The binder covers a surface of a cupin type-2 domain-containing protein made up of β-strands and their adjoining loops, with hydrophobic side chains among polar and charged ones. The binder itself is a 64-residue minibinder. Every structure and outcome described here is a computational prediction, and none is a measurement.

Target sequence: MSSRSLLDPNASGIIHLPEAAQFSEAGIVSRTLLDEDGVRMTLFTFTAGQQLTEHATPARALVQILSGACEFSLAGKPTALRAGDFLHMPPGLPHAVLATEAFSMLLVTIRENRSAPANL

Starting binder: MKIKAVKLNDGEWKLIKDLPHYEEGGFLHFVYDDKVIPVPIALDPKQPGVMTHNGIKVYFRWEQ

In silico complex, binder last:
């Protein structure tokens, strides 16, 4: 399991995201930074023209654009994003992504925690 | 379109239906030779059928 994520879930750790964002000549690169306690952090790079088609998930998503530019469609409404922009998507929101330039992003997905019911 | 088959690096093509797999959080998770590989479910079938995850090249074929 030691190569599953870049950060050790049992220790503090530091990653310089611009350096960790590694583009491939042939499209999308993903790297799992951390996947623990219902939180998954994934570093993505996209070459220009790459896309993820419209989909929705039950997870809450947070996106930080790190470099380049893209178009996020949010419930069918296209929105241009660039380095420095931060996006929140509530659970179930249909969305799509198109790399208008080669770009990188940090994606944090937060799975709904089904804790024990309140005390009864 | 659903992903039909996957190949890691220079490995063999394997059908997703023959692998342990589940969808969660916008990813298809599959087990290939004891490795759990998450890939986006919304990959565009009109784009090249390859991506890289954690340094592993993942090749795809889609159901028609």
């Amino acid at each position: 399991m030691s190569s599953r994520s870049l950060l050790d879930p049992n220790a503090s750790g530091i990653i310089h995201l611009p350096e960790a964002a590694q583009f491939s000549e042939a499209g999308i690169v993903s790297r799992t930074l951390l996947d623990e306690d219902g939180v998954r952090m994934t570093l993505f790079t996209f070459t220009a023209g790459q896309q993820l088609t419209e989909h929705a998930t039950p997870a809450r998503a947070l996106v930080q654009i790190l470099s380049g530019a893209c178009e996020f469609s949010l419930a069918g409404k296209p929105t241009a994003l660039r380095a420095g922009d931060f996006l929140h998507m509530p659970p179930g929101l249909p969305h799509a992504v198109l790399a208008t330039e080669a770009f990188s992003m940090l994606l944090v997905t937060i799975r709904e925690n089904r804790s024990a019911p309140a005390n009864l | 379109m659903k992903i039909k088959a996957v190949k890691l690096n220079d490995g063999e093509w394997k059908l997703i239906k023959d692998l342990p797999h589940y969808e969660e959080g916008g990813f298809l998770h599959f087990v290939y030779d004891d490795k759990v590989i998450p890939v986006p479910i919304a990959l565009d079938p009109k784009q090249p059928g390859v991506m890289t995850h954690n340094g592993i090249k993942v090749y795809f074929r889609w159901e028609q």

Each variant edits the current lead, the best binder so far, and is compared with it.

## Variant 1: position 50

Val50 to Leu is predicted to be tolerated, with no gain, so the starting design remains the lead. Valine only grazes target Ala26, and leucine finds no lasting partner. Binder Ile41 picks up packing against target His55, to no evident benefit.

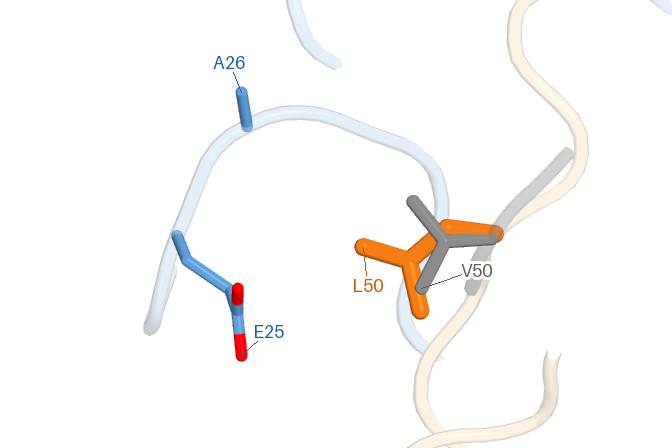
Val50 to Leu near target Glu25 and Ala26, with the old side chain gray, the new one orange and target residues blue. In every panel, a dashed line is a polar contact in that particular model; the text goes by what most predictions agree on, which may be fewer bonds.

## Variant 2: positions 24 and 27

Glu24 to Thr with Phe27 to Leu is expected to hurt, and both are dropped. Glutamate forms salt bridges with target Arg40 and Arg111, which threonine scarcely reaches. Phenylalanine lies against target Arg40, Thr42, Phe44 and Leu107, while leucine keeps only Arg40. Either loss could be responsible.

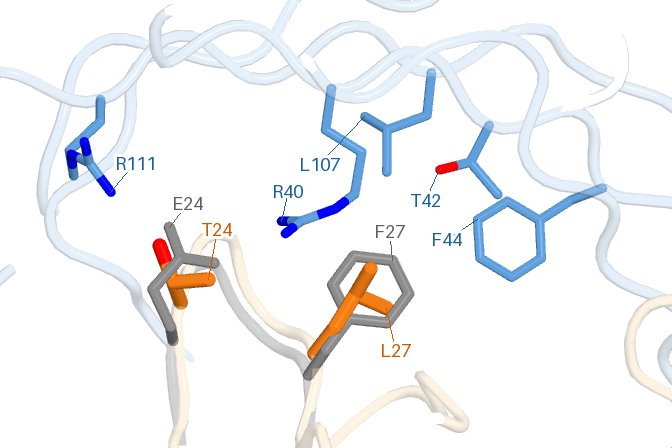
Glu24 to Thr and Phe27 to Leu, with target Arg40, Phe44, Leu107 and Arg111.

## Variant 3: position 38

Pro38 to Asp is predicted to be advantageous and enters the current lead. Both residues merely brush target Ser30 and Thr32, so direct contacts do not explain the gain. Binder Asn54 adds a hydrogen bond to target Thr32, and removing a proline may also relax the strand.

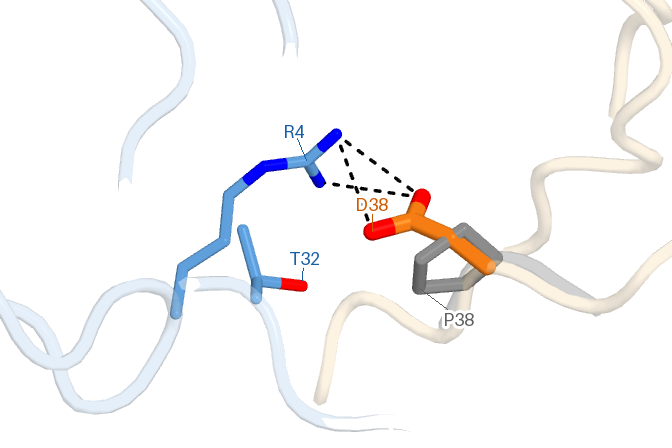
Pro38 to Asp, with target Arg4 and Thr32.

## Variant 4: position 40

Pro40 to Val is predicted to destabilize the complex severely and is rejected. Valine still meets target Phe44 and Leu52. However, binder Glu24 loses its salt bridge to target Arg40, and binder Phe27 loses contact with target Arg40 and Leu107, suggesting that the binder sits differently.

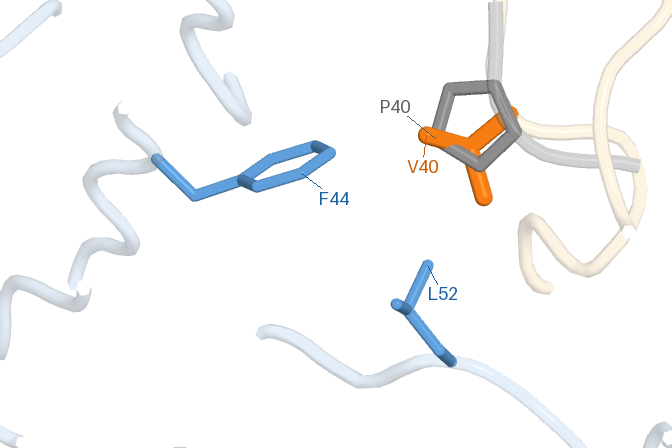
Pro40 to Val, with target Phe44 and Leu52.

## Variant 5: position 54

Asn54 to Glu is inferior by the score, so asparagine stays. Glutamate preserves the hydrogen bonds to the backbone of target Ser30 and Thr32 and leans on target Arg31. It lacks asparagine's additional bond to Thr32, which may account for the decline.

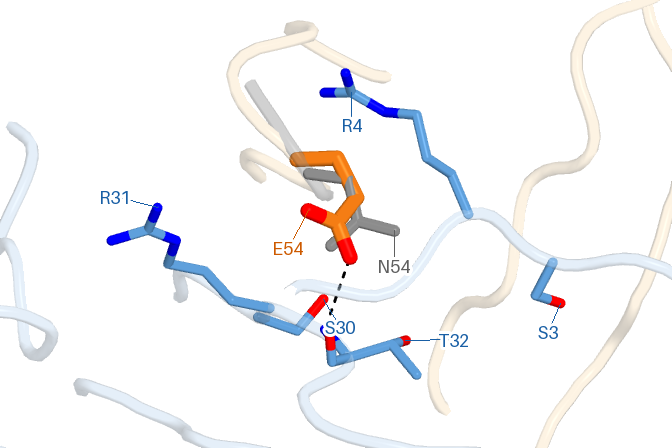
Asn54 to Glu, with target Arg4, Ser30, Arg31 and Thr32.

## Variant 6: position 49

Gly49 to Ser is predicted to be neutral and is not adopted. Neither residue makes sustained contact with the target from this loop.

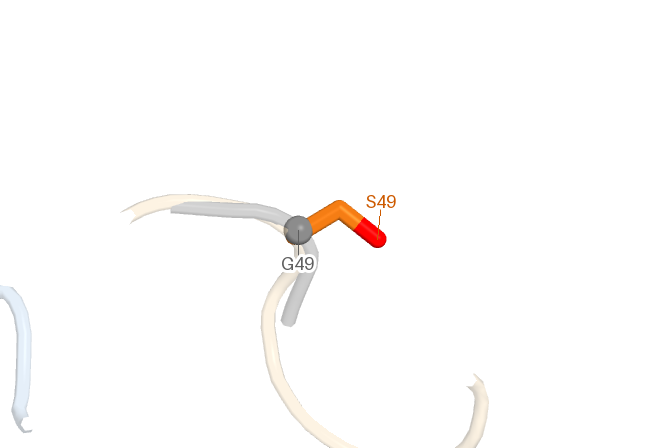
Gly49 to Ser, with no target residue near enough to draw.

## Variant 7: position 24

Glu24 to Asp is expected neither to help nor to hurt, and the current lead stands. The shorter acid keeps the salt bridge to target Arg111 but gives up target Arg40, which accepts binder His29 as a hydrogen-bond partner. Binder Val36 meets target Arg4, while binder Asp38 nears the like-charged target Asp35. These changes may cancel.

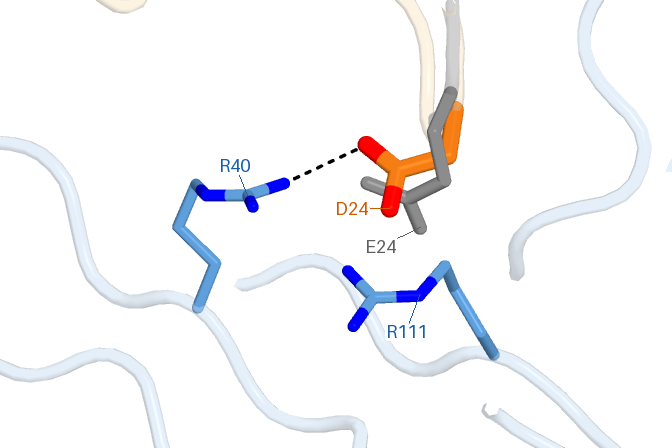
Glu24 to Asp, with target Arg40 and Arg111.

## Variant 8: position 40

Pro40 to Leu is predicted to be highly damaging and is discarded. Leucine retains contact with target Phe44 and Leu52, but binder Ala42 no longer rests against target Leu52 and Thr53. The longer side chain may displace the neighbouring binder loop.

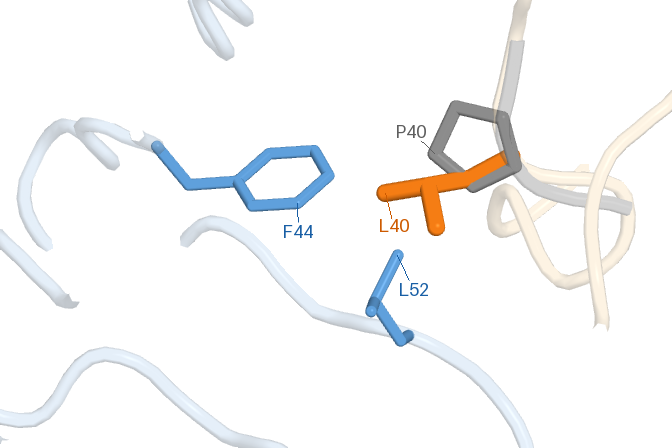
Pro40 to Leu, with target Phe44 and Leu52.

## Variant 9: position 40

By the score, Pro40 to Phe is far inferior, and proline stays. The aromatic ring also touches target Phe44 and Leu52, yet binder Phe27 loses target Arg40 and binder Ala42 loses target Leu52. Each hydrophobic replacement disturbs other contacts, so proline's compact shape and restricted backbone probably matter.

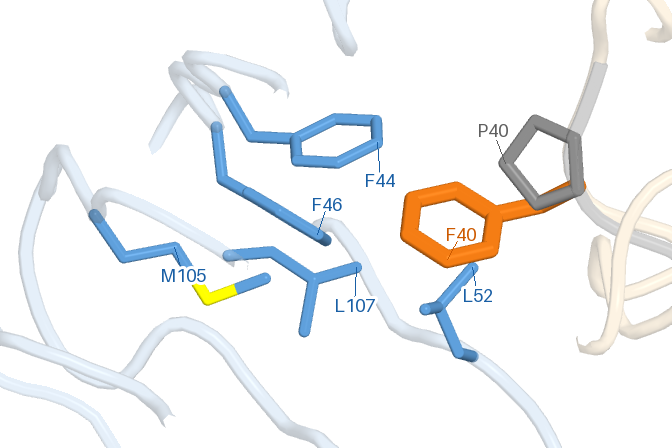
Pro40 to Phe, with target Phe44, Phe46, Leu52, Met105 and Leu107.

## Variant 10: position 24

Glu24 to Tyr is predicted to be tolerated but does not displace the current lead. Tyrosine trades the salt bridges for packing against target Pro58, Ala59 and Arg111. Binder His29 and Asp38 engage target Arg40, and the backbone of binder Gly25 bonds to target Thr57, plausibly making up the difference.

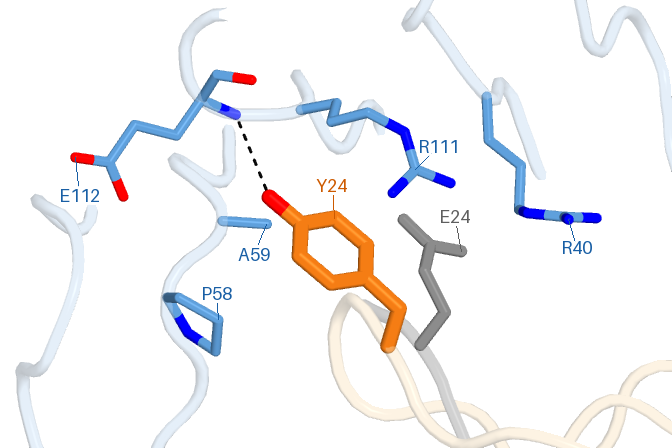
Glu24 to Tyr, with target Arg40, Pro58, Ala59 and Arg111.

## Variant 11: position 42

Ala42 to Glu is expected to hurt badly and is rejected. Alanine nestles against target Leu52, Thr53 and His55, with its backbone hydrogen-bonded to Thr53. Glutamate keeps all of this except the Leu52 contact. The site probably has little room for a long, charged side chain that needs water around it.

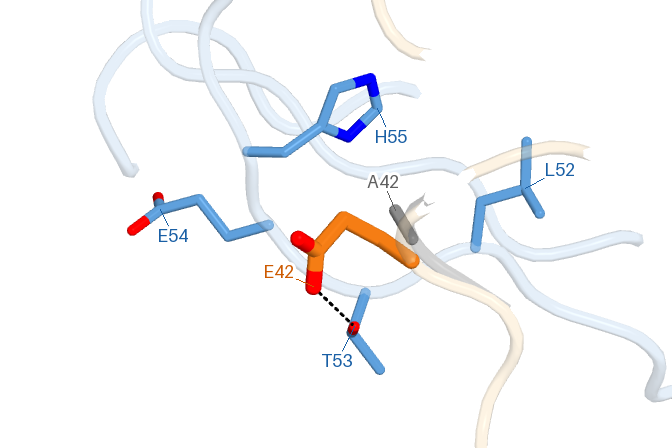
Ala42 to Glu, with target Leu52, Thr53, Glu54 and His55.

## Variant 12: position 52

Thr52 to Val is predicted to stabilize the complex and is carried forward. The contacts are unchanged: backbone pairing with target Ile28 and Ser30, and packing against target Val29. Valine keeps threonine's strand-friendly branching but replaces the hydroxyl with a methyl, which likely suits that nonpolar neighbour better.

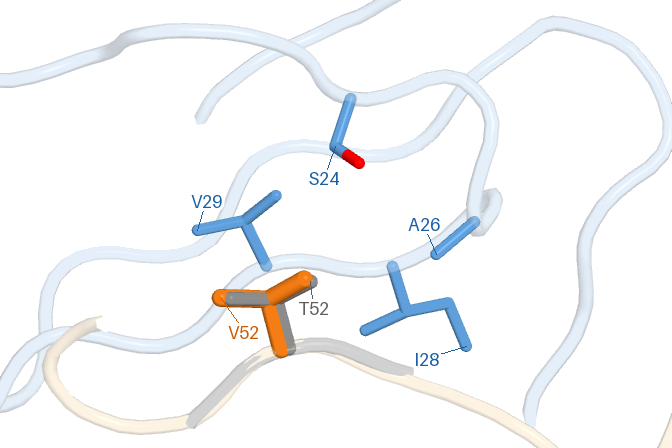
Thr52 to Val, with target Ser24, Ala26, Ile28 and Val29.

## Variant 13: positions 27 and 54

Together, Phe27 to Tyr and Asn54 to Gly are predicted to be damaging, and neither is kept. Tyrosine holds target Arg40 and Phe44 and adds a hydrogen bond to target Thr42, but loses target Leu107. Glycine retains the backbone pairing with target Ser30 while losing the bonds to target Arg4 and Thr32. The two effects cannot be separated.

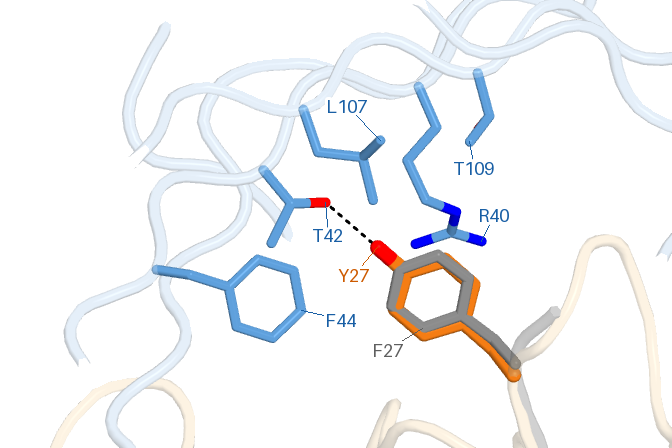
Phe27 to Tyr, with target Arg40, Thr42, Phe44 and Leu107.

## Variant 14: position 50

Val50 to Ile is about level by the score, so valine stays. Both side chains rest on target Ala26, and the extra carbon finds no new partner.

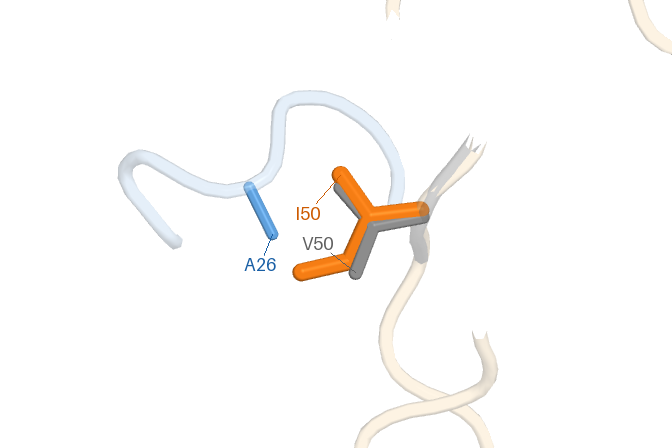
Val50 to Ile, with target Ala26.

## Variant 15: positions 24 and 29

Glu24 to Trp with His29 to Asp is superior by the score, and the variant becomes the current lead. Tryptophan spreads over target Arg40, Thr109 and Arg111. Histidine hardly reaches Arg40, whereas aspartate takes over glutamate's salt bridge to it, despite lying near target Asp35. The pair may work by dividing packing and charge pairing between two positions, though neither edit is tested alone.

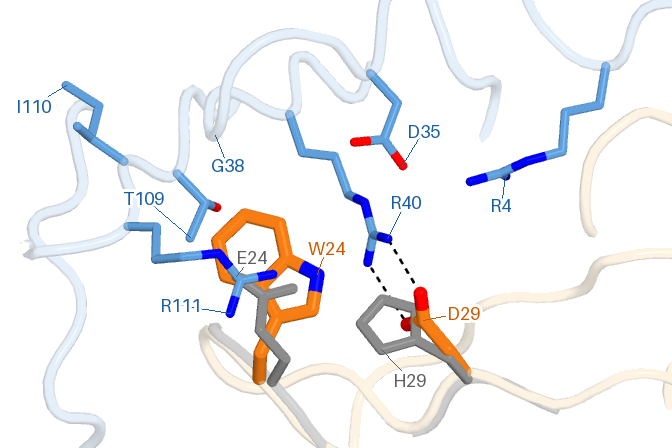
Glu24 to Trp and His29 to Asp, with target Asp35, Arg40, Thr109 and Arg111.

## Variant 16: position 51

Met51 to Tyr is predicted to be tolerated, without improving on the current lead. Tyrosine keeps methionine's contact with target Ile28 and adds packing and a hydrogen bond with target Ser30. Binder Val50 exchanges its packing for backbone bonds to target Ala26 and Ile28, and binder Asp38 forms a salt bridge with target Arg40. Added contacts evidently do not guarantee a gain.

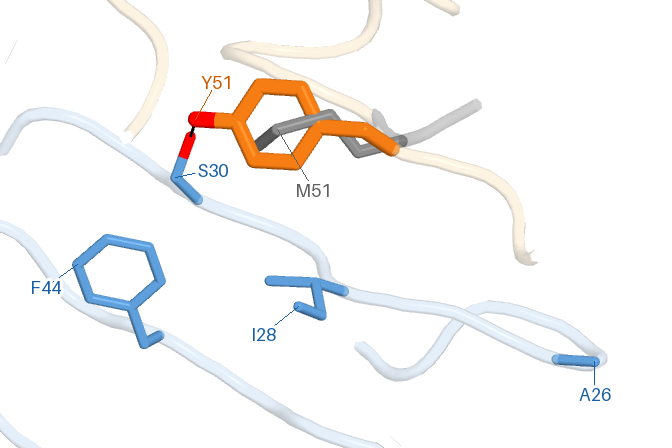
Met51 to Tyr, with target Ala26, Ile28, Ser30 and Phe44.

## Variant 17: position 26

Gly26 to Tyr is predicted to destabilize the complex and is dropped. Glycine only skims target His55 and Thr57, while tyrosine reaches target Thr57, Ala59, Ala61, Met89, His95 and Thr109. These contacts do not explain the decline. Perhaps the loop needs glycine's backbone freedom, or the ring crowds the site.

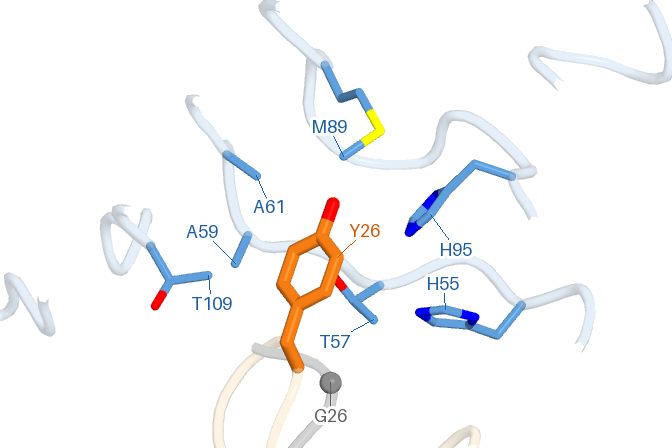
Gly26 to Tyr, with target His55, Thr57, Ala59, Met89 and His95.

## Variant 18: positions 44 and 47

Asp44 to Leu with Gln47 to Thr is predicted to be neutral, leaving the current lead in place. Leucine lies against target Gln51 and Thr53 as aspartate does, but without the hydrogen bond to Gln51. Threonine gives up glutamine's contacts with target Gly49 and Gln50. These polar contacts may contribute little, or the edits may offset each other.

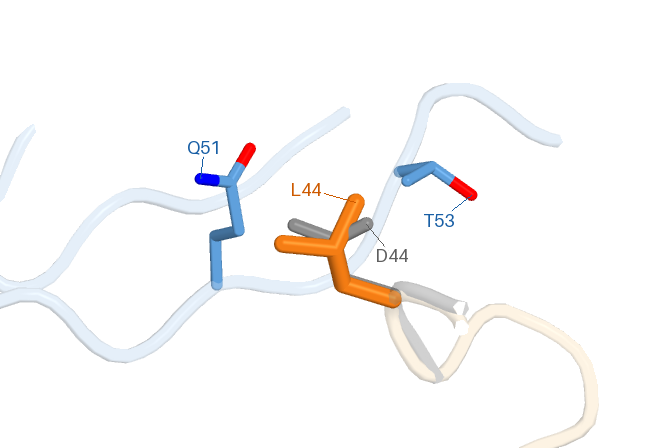
Asp44 to Leu, with target Gln51 and Thr53.

## The resulting design

The best design carries Pro38 to Asp, Thr52 to Val, Glu24 to Trp and His29 to Asp. It is far superior to the start by the score, and its interface is predicted with confidence. In this model, binder Asp38 forms a salt bridge with target Arg4.

Final binder: MKIKAVKLNDGEWKLIKDLPHYEWGGFLDFVYDDKVIDVPIALDPKQPGVMVHNGIKVYFRWEQ

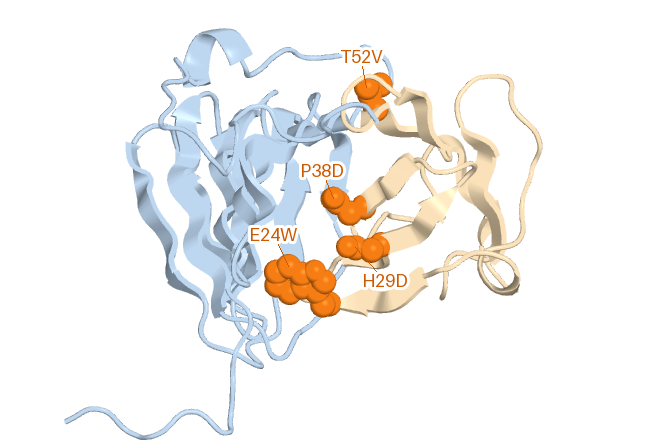
The final complex, with the target pale blue, the binder pale orange and side chains that differ from the start as orange spheres.

## What this target wants

The predictions favor a binder strand that pairs with the backbone of target Ile28 and Ser30, with a nonpolar, branched valine at binder position 52 facing target Val29. Asparagine is preferred at binder position 54, where it hydrogen-bonds to target Thr32.

Around target Phe44, Leu52 and Thr53, they favor the compact binder residues Pro40 and Ala42, whose replacement brings the largest predicted losses. Around target Arg40, they favor aromatic packing from binder Trp24 and Phe27 alongside the acids Asp29 and Asp38, although the evidence for the first three comes from paired edits.

The changes to avoid are other hydrophobic residues at binder position 40, a long acid at 42 or 54, and a bulky ring at 26. The edits tried at binder positions 44, 47, 49, 50 and 51 are predicted to be tolerated but offer no advantage.